# A Two-Helix Minibinder on a SnoaL-like Domain

The most distinctive residue of this site is an asparagine in a loop, a polar side chain set among valine and glycine. It belongs to the target, a SnoaL-like domain-containing protein, and the binder is a 72-residue minibinder that meets it with two helices. Nothing here was measured at the bench: the structures and the binding outcomes alike are computed predictions.

Target sequence: MTTTATPLSVVVDYVNAVAEGDLDTIVAAFAEDATWAYPGDLPLSRVWRGRDAIINDFLGGAGALFAPGGTPQVALVNAFASGEQVLAEWTSTGITVNGHQYDNRCAGIFTVRDGKIVSVREYADTQHVERTLFG

Starting binder sequence: DIKLRFLLRRAEMQRAIIKKKIKKLKKKMKKSGKPSPEDIEQLEFLEENKKEADKEIAKVEKKIKKAKKKKQ

Backbone model:
Amino acid sequence: MTTTATPLSVVVDYVNAVAEGDLDTIVAAFAEDATWAYPGDLPLSRVWRGRDAIINDFLGGAGALFAPGGTPQVALVNAFASGEQVLAEWTSTGITVNGHQYDNRCAGIFTVRDGKIVSVREYADTQHVERTLFG
Amino acid sequence: DIKLRFLLRRAEMQRAIIKKKIKKLKKKMKKSGKPSPEDIEQLEFLEENKKEADKEIAKVEKKIKKAKKKKQ
């Protein structure tokens, strides 16, 4: 039952899979050599190269900074596409391992090819990230 | 298999982060001689988080062991 997945549908499904903790869908969303660029000058702030690094080191590493349960609550706010690119906006909220209230608005520019995410450039309030996740 | 490894790795990273924070906070509290109510509350929160991380690790390790037996 796989027909042409639009770039928009790929990204919306990905963000919703993150919100639901659906790891199978999350893993399937990325090309093997995908990249994720995290903003700022923080321990998370780098270009994560490869699906395995994105899933295990970036998503897993970020999740480990939250209290048990591990995954912040993610909610899609908006998304729109232009060709292969999708801009998505989401919120991310949670309680850090230190007990800080994390509450961020994030955006990402996703490039989708052949039904897979091949790159992401993320933008977020990195001052808030530093003060809550790393403070 | 991949899901279980992800969950284990995340829980192990979480526990390591929490253990480091507990150690730092205990050192601060000893040095002050008069731990604040905020420090006491923070330590209790971190200790509970560590307990929950330990539980998650044990749960996932059990599932990994069970999955390996079914493949044999």

That asparagine is N98. In the starting design, binder residues K21, Q42 and F45 all touched it. Elsewhere, F6 and K3 of the binder's first helix lay against target L23, R9 paired with D57, and R10, M13, Q14 and I17 covered the glycine-rich stretch from G60 to L65. From the second helix, N49 and E52 reached P68.

## The N98 loop and the helix beside it

Step 1 combined the mutations K21->H on the first helix and F45->Y on the second. The result was a better predicted binder than the start, and it became the running best. H21 kept the hydrogen bond to N98 but gave up K21's packing on V97. Y45 still packed on N98 and G99 and added a hydrogen bond to the backbone of T96, probably because tyrosine brings a hydroxyl that phenylalanine lacks.

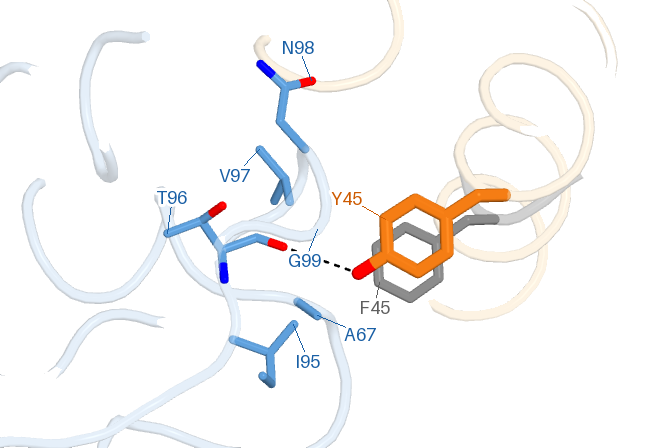
Binder mutation F45->Y near target residues T96, V97, N98 and G99, with the old side chain gray, the new one orange and the target blue. Throughout, dashed lines are the polar contacts of just the one model drawn; the text counts only contacts that most of the models share.

Step 2 tried R9->I and Q14->L, both on the first helix. This was a far poorer predicted binder, and the running best stood. R9 had formed a salt bridge with D57, while Q14 had packed on A64 and P68 and bonded to the backbone of F66. With both changed, the model no longer placed the binder with confidence. Leucine's side chain cannot make a hydrogen bond, which may be part of the reason.

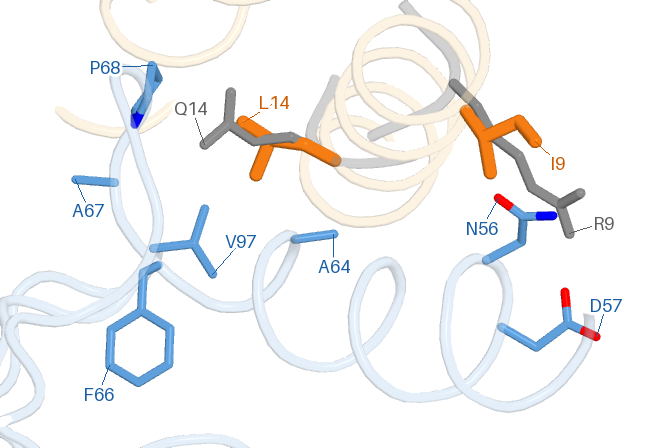
Mutations R9->I and Q14->L near target residues N56, D57, A64 and F66.

Step 3 brought together F6->W, Y45->Q, L46->K and A53->G. Far poorer predicted binding followed, so the design was not carried forward. F6 had packed on L23, I55 and G60, and Y45 on N98 and G99; L46 and A53 had only faint contacts, with V97 and N98 and with P68. No dependable placement survived. Tryptophan is larger than phenylalanine and may not suit the space at L23, but four changes at once leave the cause open.

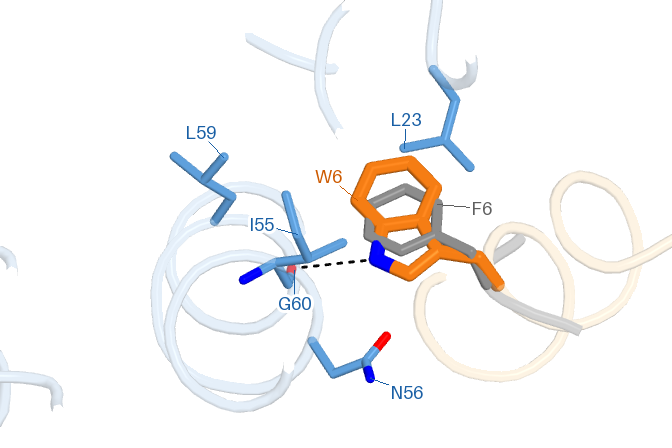
Mutation F6->W near target residues L23, I55, N56, L59 and G60.

Step 4 took L46->K again, now with A53->T. Once more the change gave a far poorer predicted binder, and the running best was kept. K46 gained a hydrogen bond to N98, yet H21 lost its packing on that same residue. T53 grazed P68 just as A53 had. A likely cost is the charge that lysine puts in place of a nonpolar side chain.

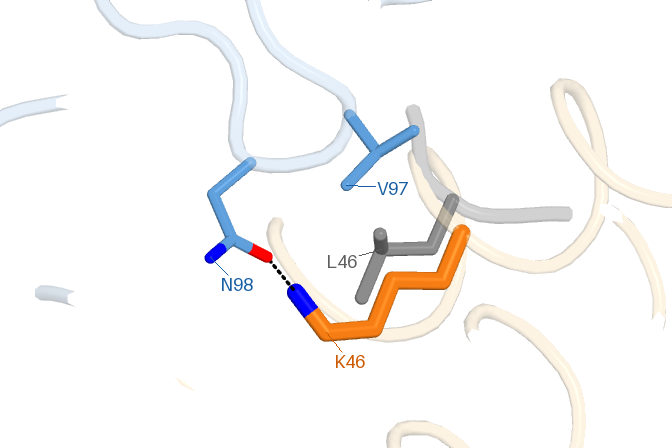
Mutation L46->K near target residues V97 and N98.

## The glycine-rich stretch and the P68 loop

Step 5 changed F6->Q, R10->G and M13->E on the first helix and L46->Y on the second. It was a far poorer predicted binder and was dropped. F6 had covered L23, I55 and G60, R10 had packed on G60, G63 and A64, and M13 on G60 and G61. The placement became unreliable. Two of the mutations swapped nonpolar side chains for polar or charged ones and another removed a side chain entirely, so lost packing is a reasonable inference, though not one that singles out a position.

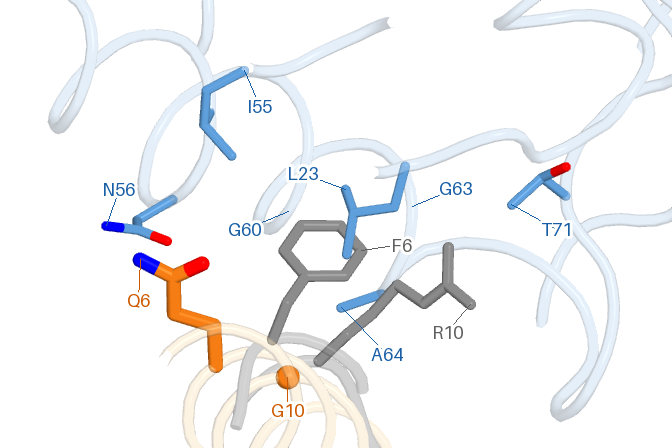
Mutations F6->Q and R10->G near target residues L23, I55, G60, G63 and A64.

Step 6 paired R9->K with I17->V. The variant was about as good a predicted binder as the running best, which was retained. K9 held the salt bridge with D57 and also packed on N56; V17 kept L65 but let go of A64. Both mutations preserve character, one the positive charge and the other a nonpolar side chain, which may be why little changed.

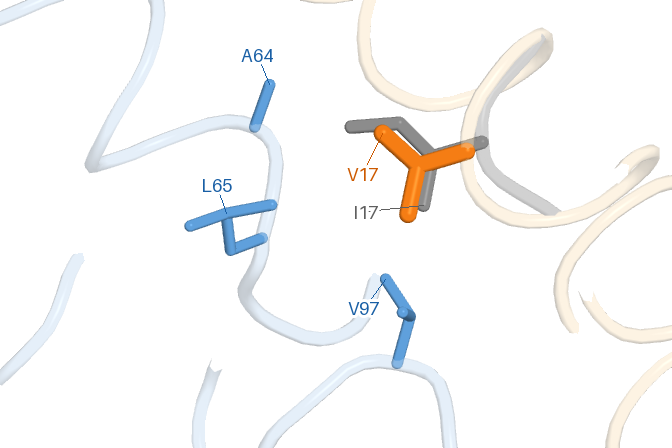
Mutation I17->V near target residues A64, L65 and V97.

Step 7 moved to the second helix with N49->D and E52->R. Predicted binding became far poorer, and neither mutation was kept. N49 had packed on P68 and bonded to the backbone of V97; D49 kept only the packing. R52 still lay on P68, as E52 had. Farther off, I18 gained P68, while R10 lost G60 and Y45 lost its bond to T96. The charge introduced at position 49 may have cost the bond to V97, but the effect of R52 cannot be separated from it.

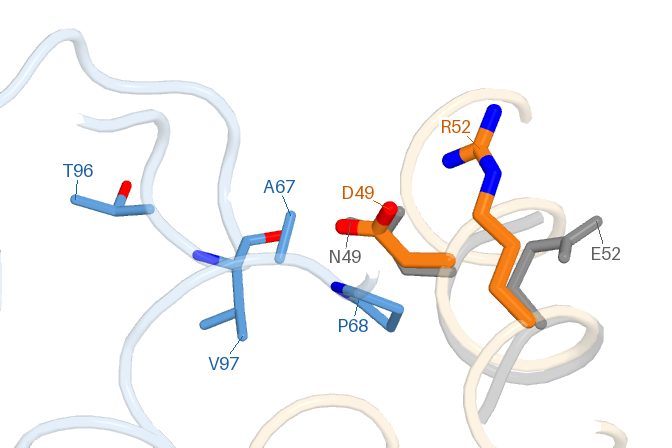
Mutations N49->D and E52->R near target residues A67, P68, T96 and V97.

Step 8 made two neighboring changes, I17->P and I18->L. This, too, was a far poorer predicted binder, and the running best remained in place. I17 had packed on A64 and L65, and I18 on V97; afterward no trustworthy placement was left. Proline tends to disrupt helices, and position 17 sits within one, so it is the likelier cause.

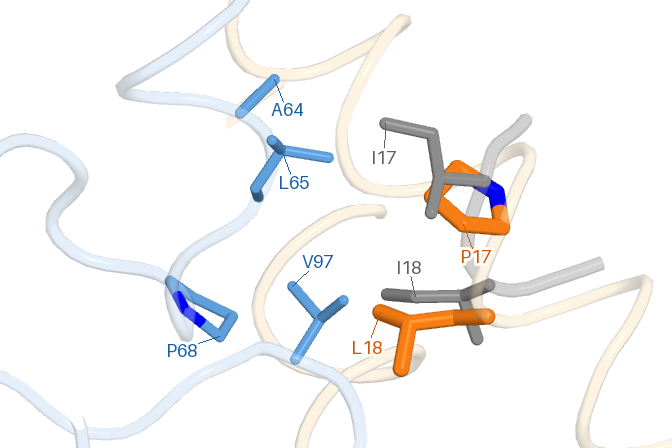
Mutations I17->P and I18->L near target residues A64, L65, P68 and V97.

## From L23 to the F66 loop

Step 9 joined I2->Y, near the start of the first helix, to L46->S. The outcome was a poorer predicted binder, so the running best was unchanged. I2 had made no lasting contact, whereas Y2 packed on L23, V27 and I55 and bonded to N56. S46 gave up the slight touch on V97 and N98. The contacts gained at position 2 do not explain the decline; losing a nonpolar side chain at 46 might.

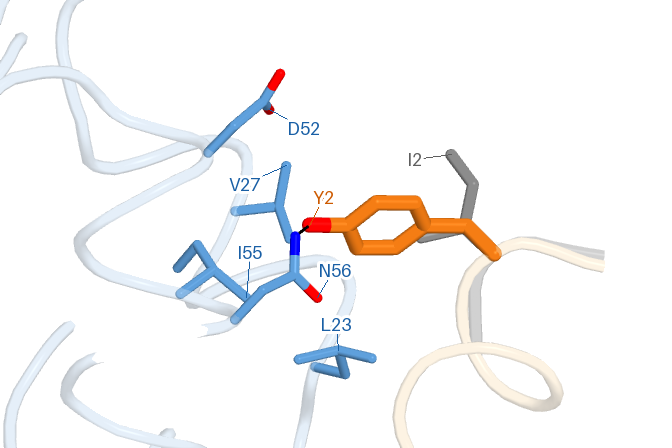
Mutation I2->Y near target residues L23, V27, I55 and N56.

Step 10 tested I2->L with R9->H. Predicted binding was about equal, and the running best was not replaced. L2 brushed L23 only lightly. H9 packed on N56 but lost the salt bridge with D57, which suggests that this charge pair adds little to the prediction.

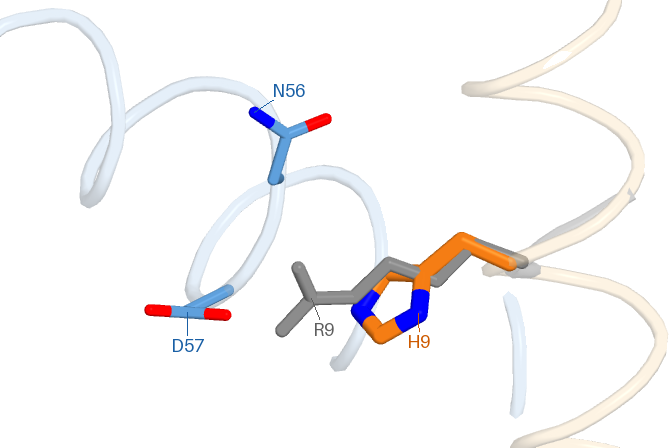
Mutation R9->H near target residues N56 and D57.

Step 11 placed E48->N and A53->T on the second helix. As a predicted binder it roughly matched the running best, which again stayed. Position 48 had no steady target contact before or after, and T53 met P68 as faintly as A53 did. With the interface so little altered, a level result is unsurprising.

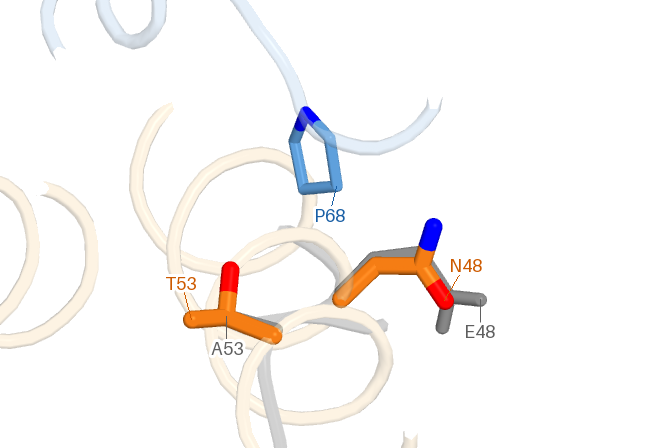
Mutations E48->N and A53->T near target residue P68.

Step 12 combined I2->M and Q14->R. It was a better predicted binder and became the new running best. M2 packed on V27, where I2 had held nothing steadily. Q14 had bonded to the backbone of F66; R14 bonded to the backbones of G63, F66 and G70 and packed on V97 as well as A64 and P68. Arginine's longer side chain, with more hydrogen-bonding groups, plausibly accounts for the wider reach, though M2 may have contributed.

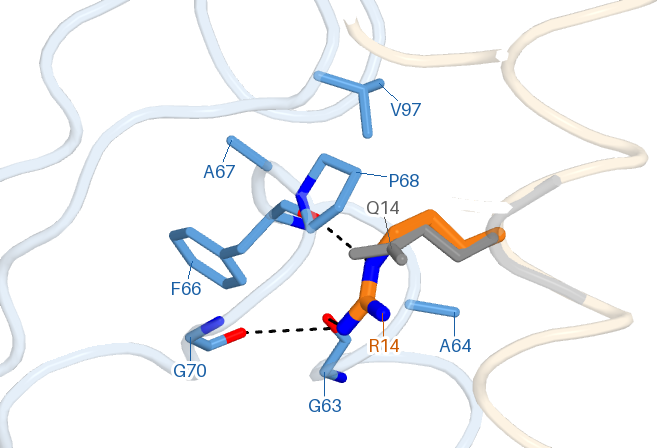
Mutation Q14->R near target residues G63, A64, F66, P68, G70 and V97.

Step 13 introduced F6->M and N49->I. That made a far poorer predicted binder, and the running best held. M6 kept I55 and gained V27 but lost L23 and G60, while nearby L7 picked up L23. I49 packed on P68 and V97 without the bond to V97's backbone, which isoleucine's side chain cannot make. Either mutation could be responsible.

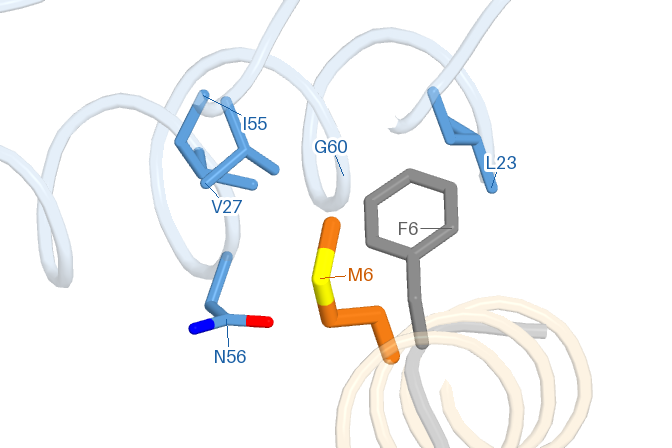
Mutation F6->M near target residues L23, V27, I55, N56 and G60.

## Across both binder helices

Step 14 altered M2->I, R10->L, Y45->I and N49->M. The design was a far poorer predicted binder and went no further. Lost with confidence in the placement were M2 on V27, R10 on G60, G63 and A64, Y45's bond to T96, and N49's bond to V97. Three polar side chains had become nonpolar, a plausible cause, but the share of each is unknown.

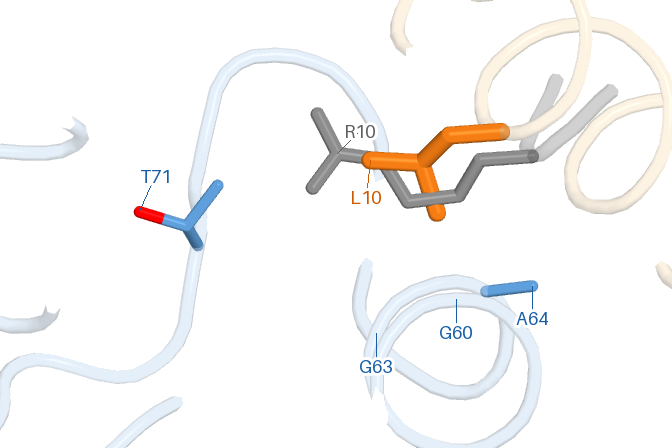
Mutation R10->L near target residues G60, G63, A64 and T71.

Step 15 returned to R9->H, this time with E52->L. The two designs were nearly level as predicted binders, and the running best was kept. H9 packed on N56 without the salt bridge to D57, and L52 packed on P68 as E52 had. Packing on P68 apparently does not require a charge.

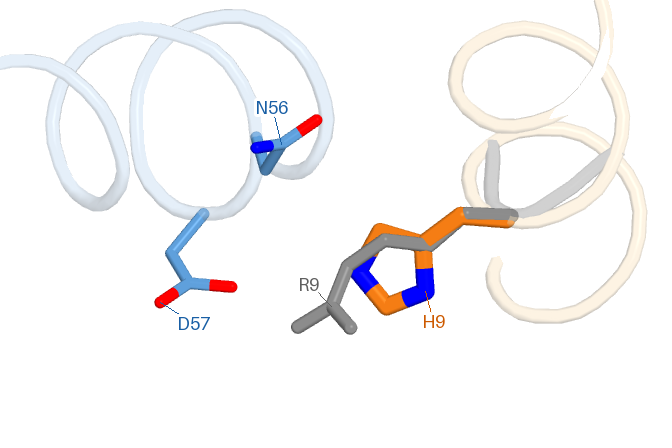
Mutation R9->H near target residues N56 and D57.

Step 16 gathered K23->A, I40->L, Q42->H and A53->T. Together they gave a better predicted binder, which replaced the running best. Positions 23 and 40 had no steady target contact, and T53 still only grazed P68. H42 kept Q42's bond to the backbone of N98 and added another to N98 itself, while Y45 gained packing on V97. The added polar contact with N98 may have helped, but the four mutations were not separated.

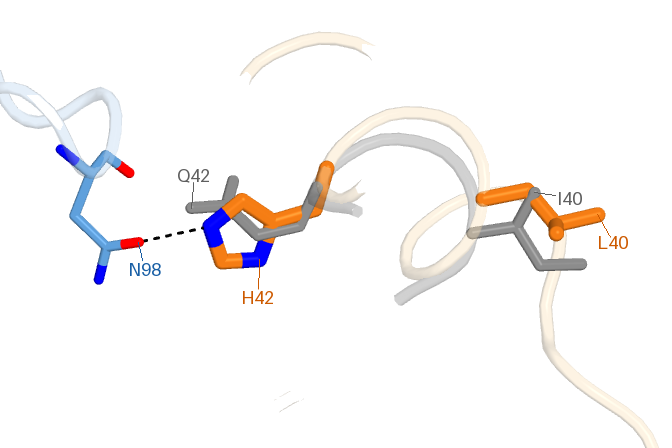
Mutations Q42->H and I40->L near target residue N98.

Step 17 put R14->H beside I17->L. Predicted binding was far poorer, and both were discarded. R14 had bonded to the backbones of G63 and F66; H14 bonded to those of A64 and F66, and exchanged packing on P68 for A67. L17 kept L65 and gained V97 but lost A64, and R10 added G70. These shifts do not readily explain so large a drop.

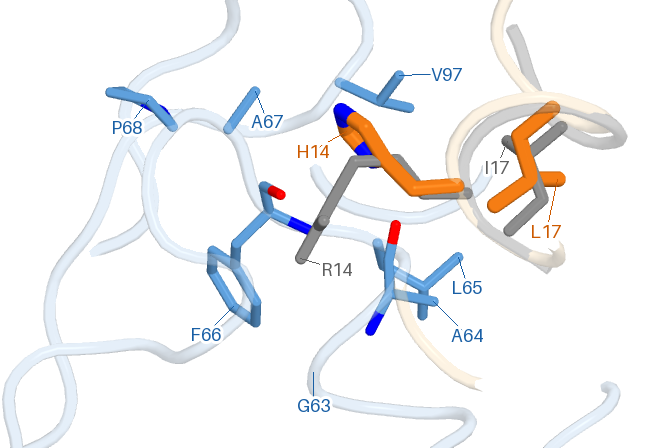
Mutations R14->H and I17->L near target residues A64, L65, F66, P68 and V97.

Step 18 set R14->N alongside E52->Q. The pair made a poorer predicted binder, leaving the running best as it was. N14 still bonded to the backbones of A64 and F66 but packed only on A64, without P68 or V97. Q52 held P68, and Y45 lost V97. Asparagine's shorter side chain probably explains the reduced packing at position 14.

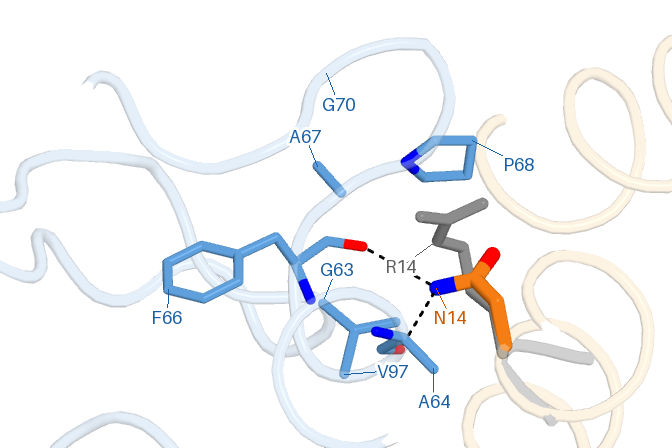
Mutation R14->N near target residues G63, A64, F66, P68 and V97.

The overall best is therefore the design from step 16, a far better predicted binder than the start. It carries I2->M, Q14->R, K21->H, K23->A, I40->L, Q42->H, F45->Y and A53->T.

Final binder sequence: DMKLRFLLRRAEMRRAIIKKHIAKLKKKMKKSGKPSPEDLEHLEYLEENKKETDKEIAKVEKKIKKAKKKKQ

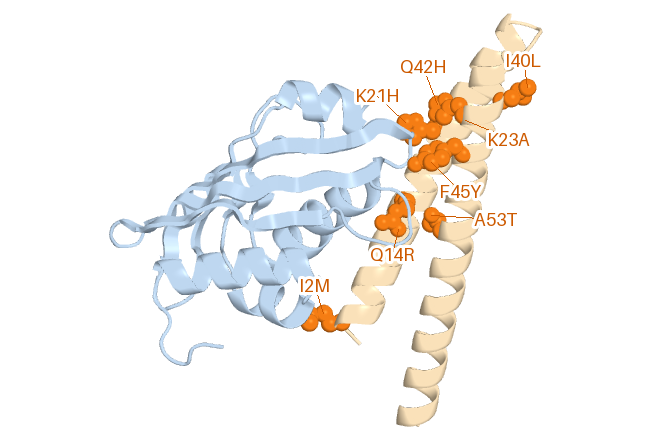
The whole final complex, with the target pale blue, the binder pale orange and the side chains that differ from the start shown as orange spheres.

## What this target wants from a binder

The predictions favor a nonpolar, aromatic side chain at binder position 6, against target L23, I55 and G60. Tryptophan, glutamine and methionine each appeared there only in far poorer designs, though always with other mutations. Position 10 favors arginine over the glycine-rich stretch, and position 13 methionine, with the same reservation.

Position 14 favors a long side chain that can bond to the backbone around G63 and F66 while packing on A64, P68 and V97. Arginine arrived in an improved design; leucine, histidine and asparagine all came with losses. Position 17 tolerated valine, but proline is best avoided.

Around N98, the favored set is histidine at 21 and 42 with tyrosine at 45. At position 46, leucine is the safer choice despite its faint contact. Lysine there is the clearest warning, since its partner in step 4, A53->T, did no evident harm in two other steps. Asparagine at 49, bonded to the backbone of V97 and packed on P68, looks worth keeping, because aspartate, isoleucine and methionine all came with large losses.

Other positions allow more freedom. Lysine or histidine at 9 scarcely changed the prediction, so the salt bridge with D57 seems dispensable. Leucine was accepted at 52, and methionine at 2 is favored, with modest confidence. More contacts did not always mean a better prediction, as tyrosine at 2 showed.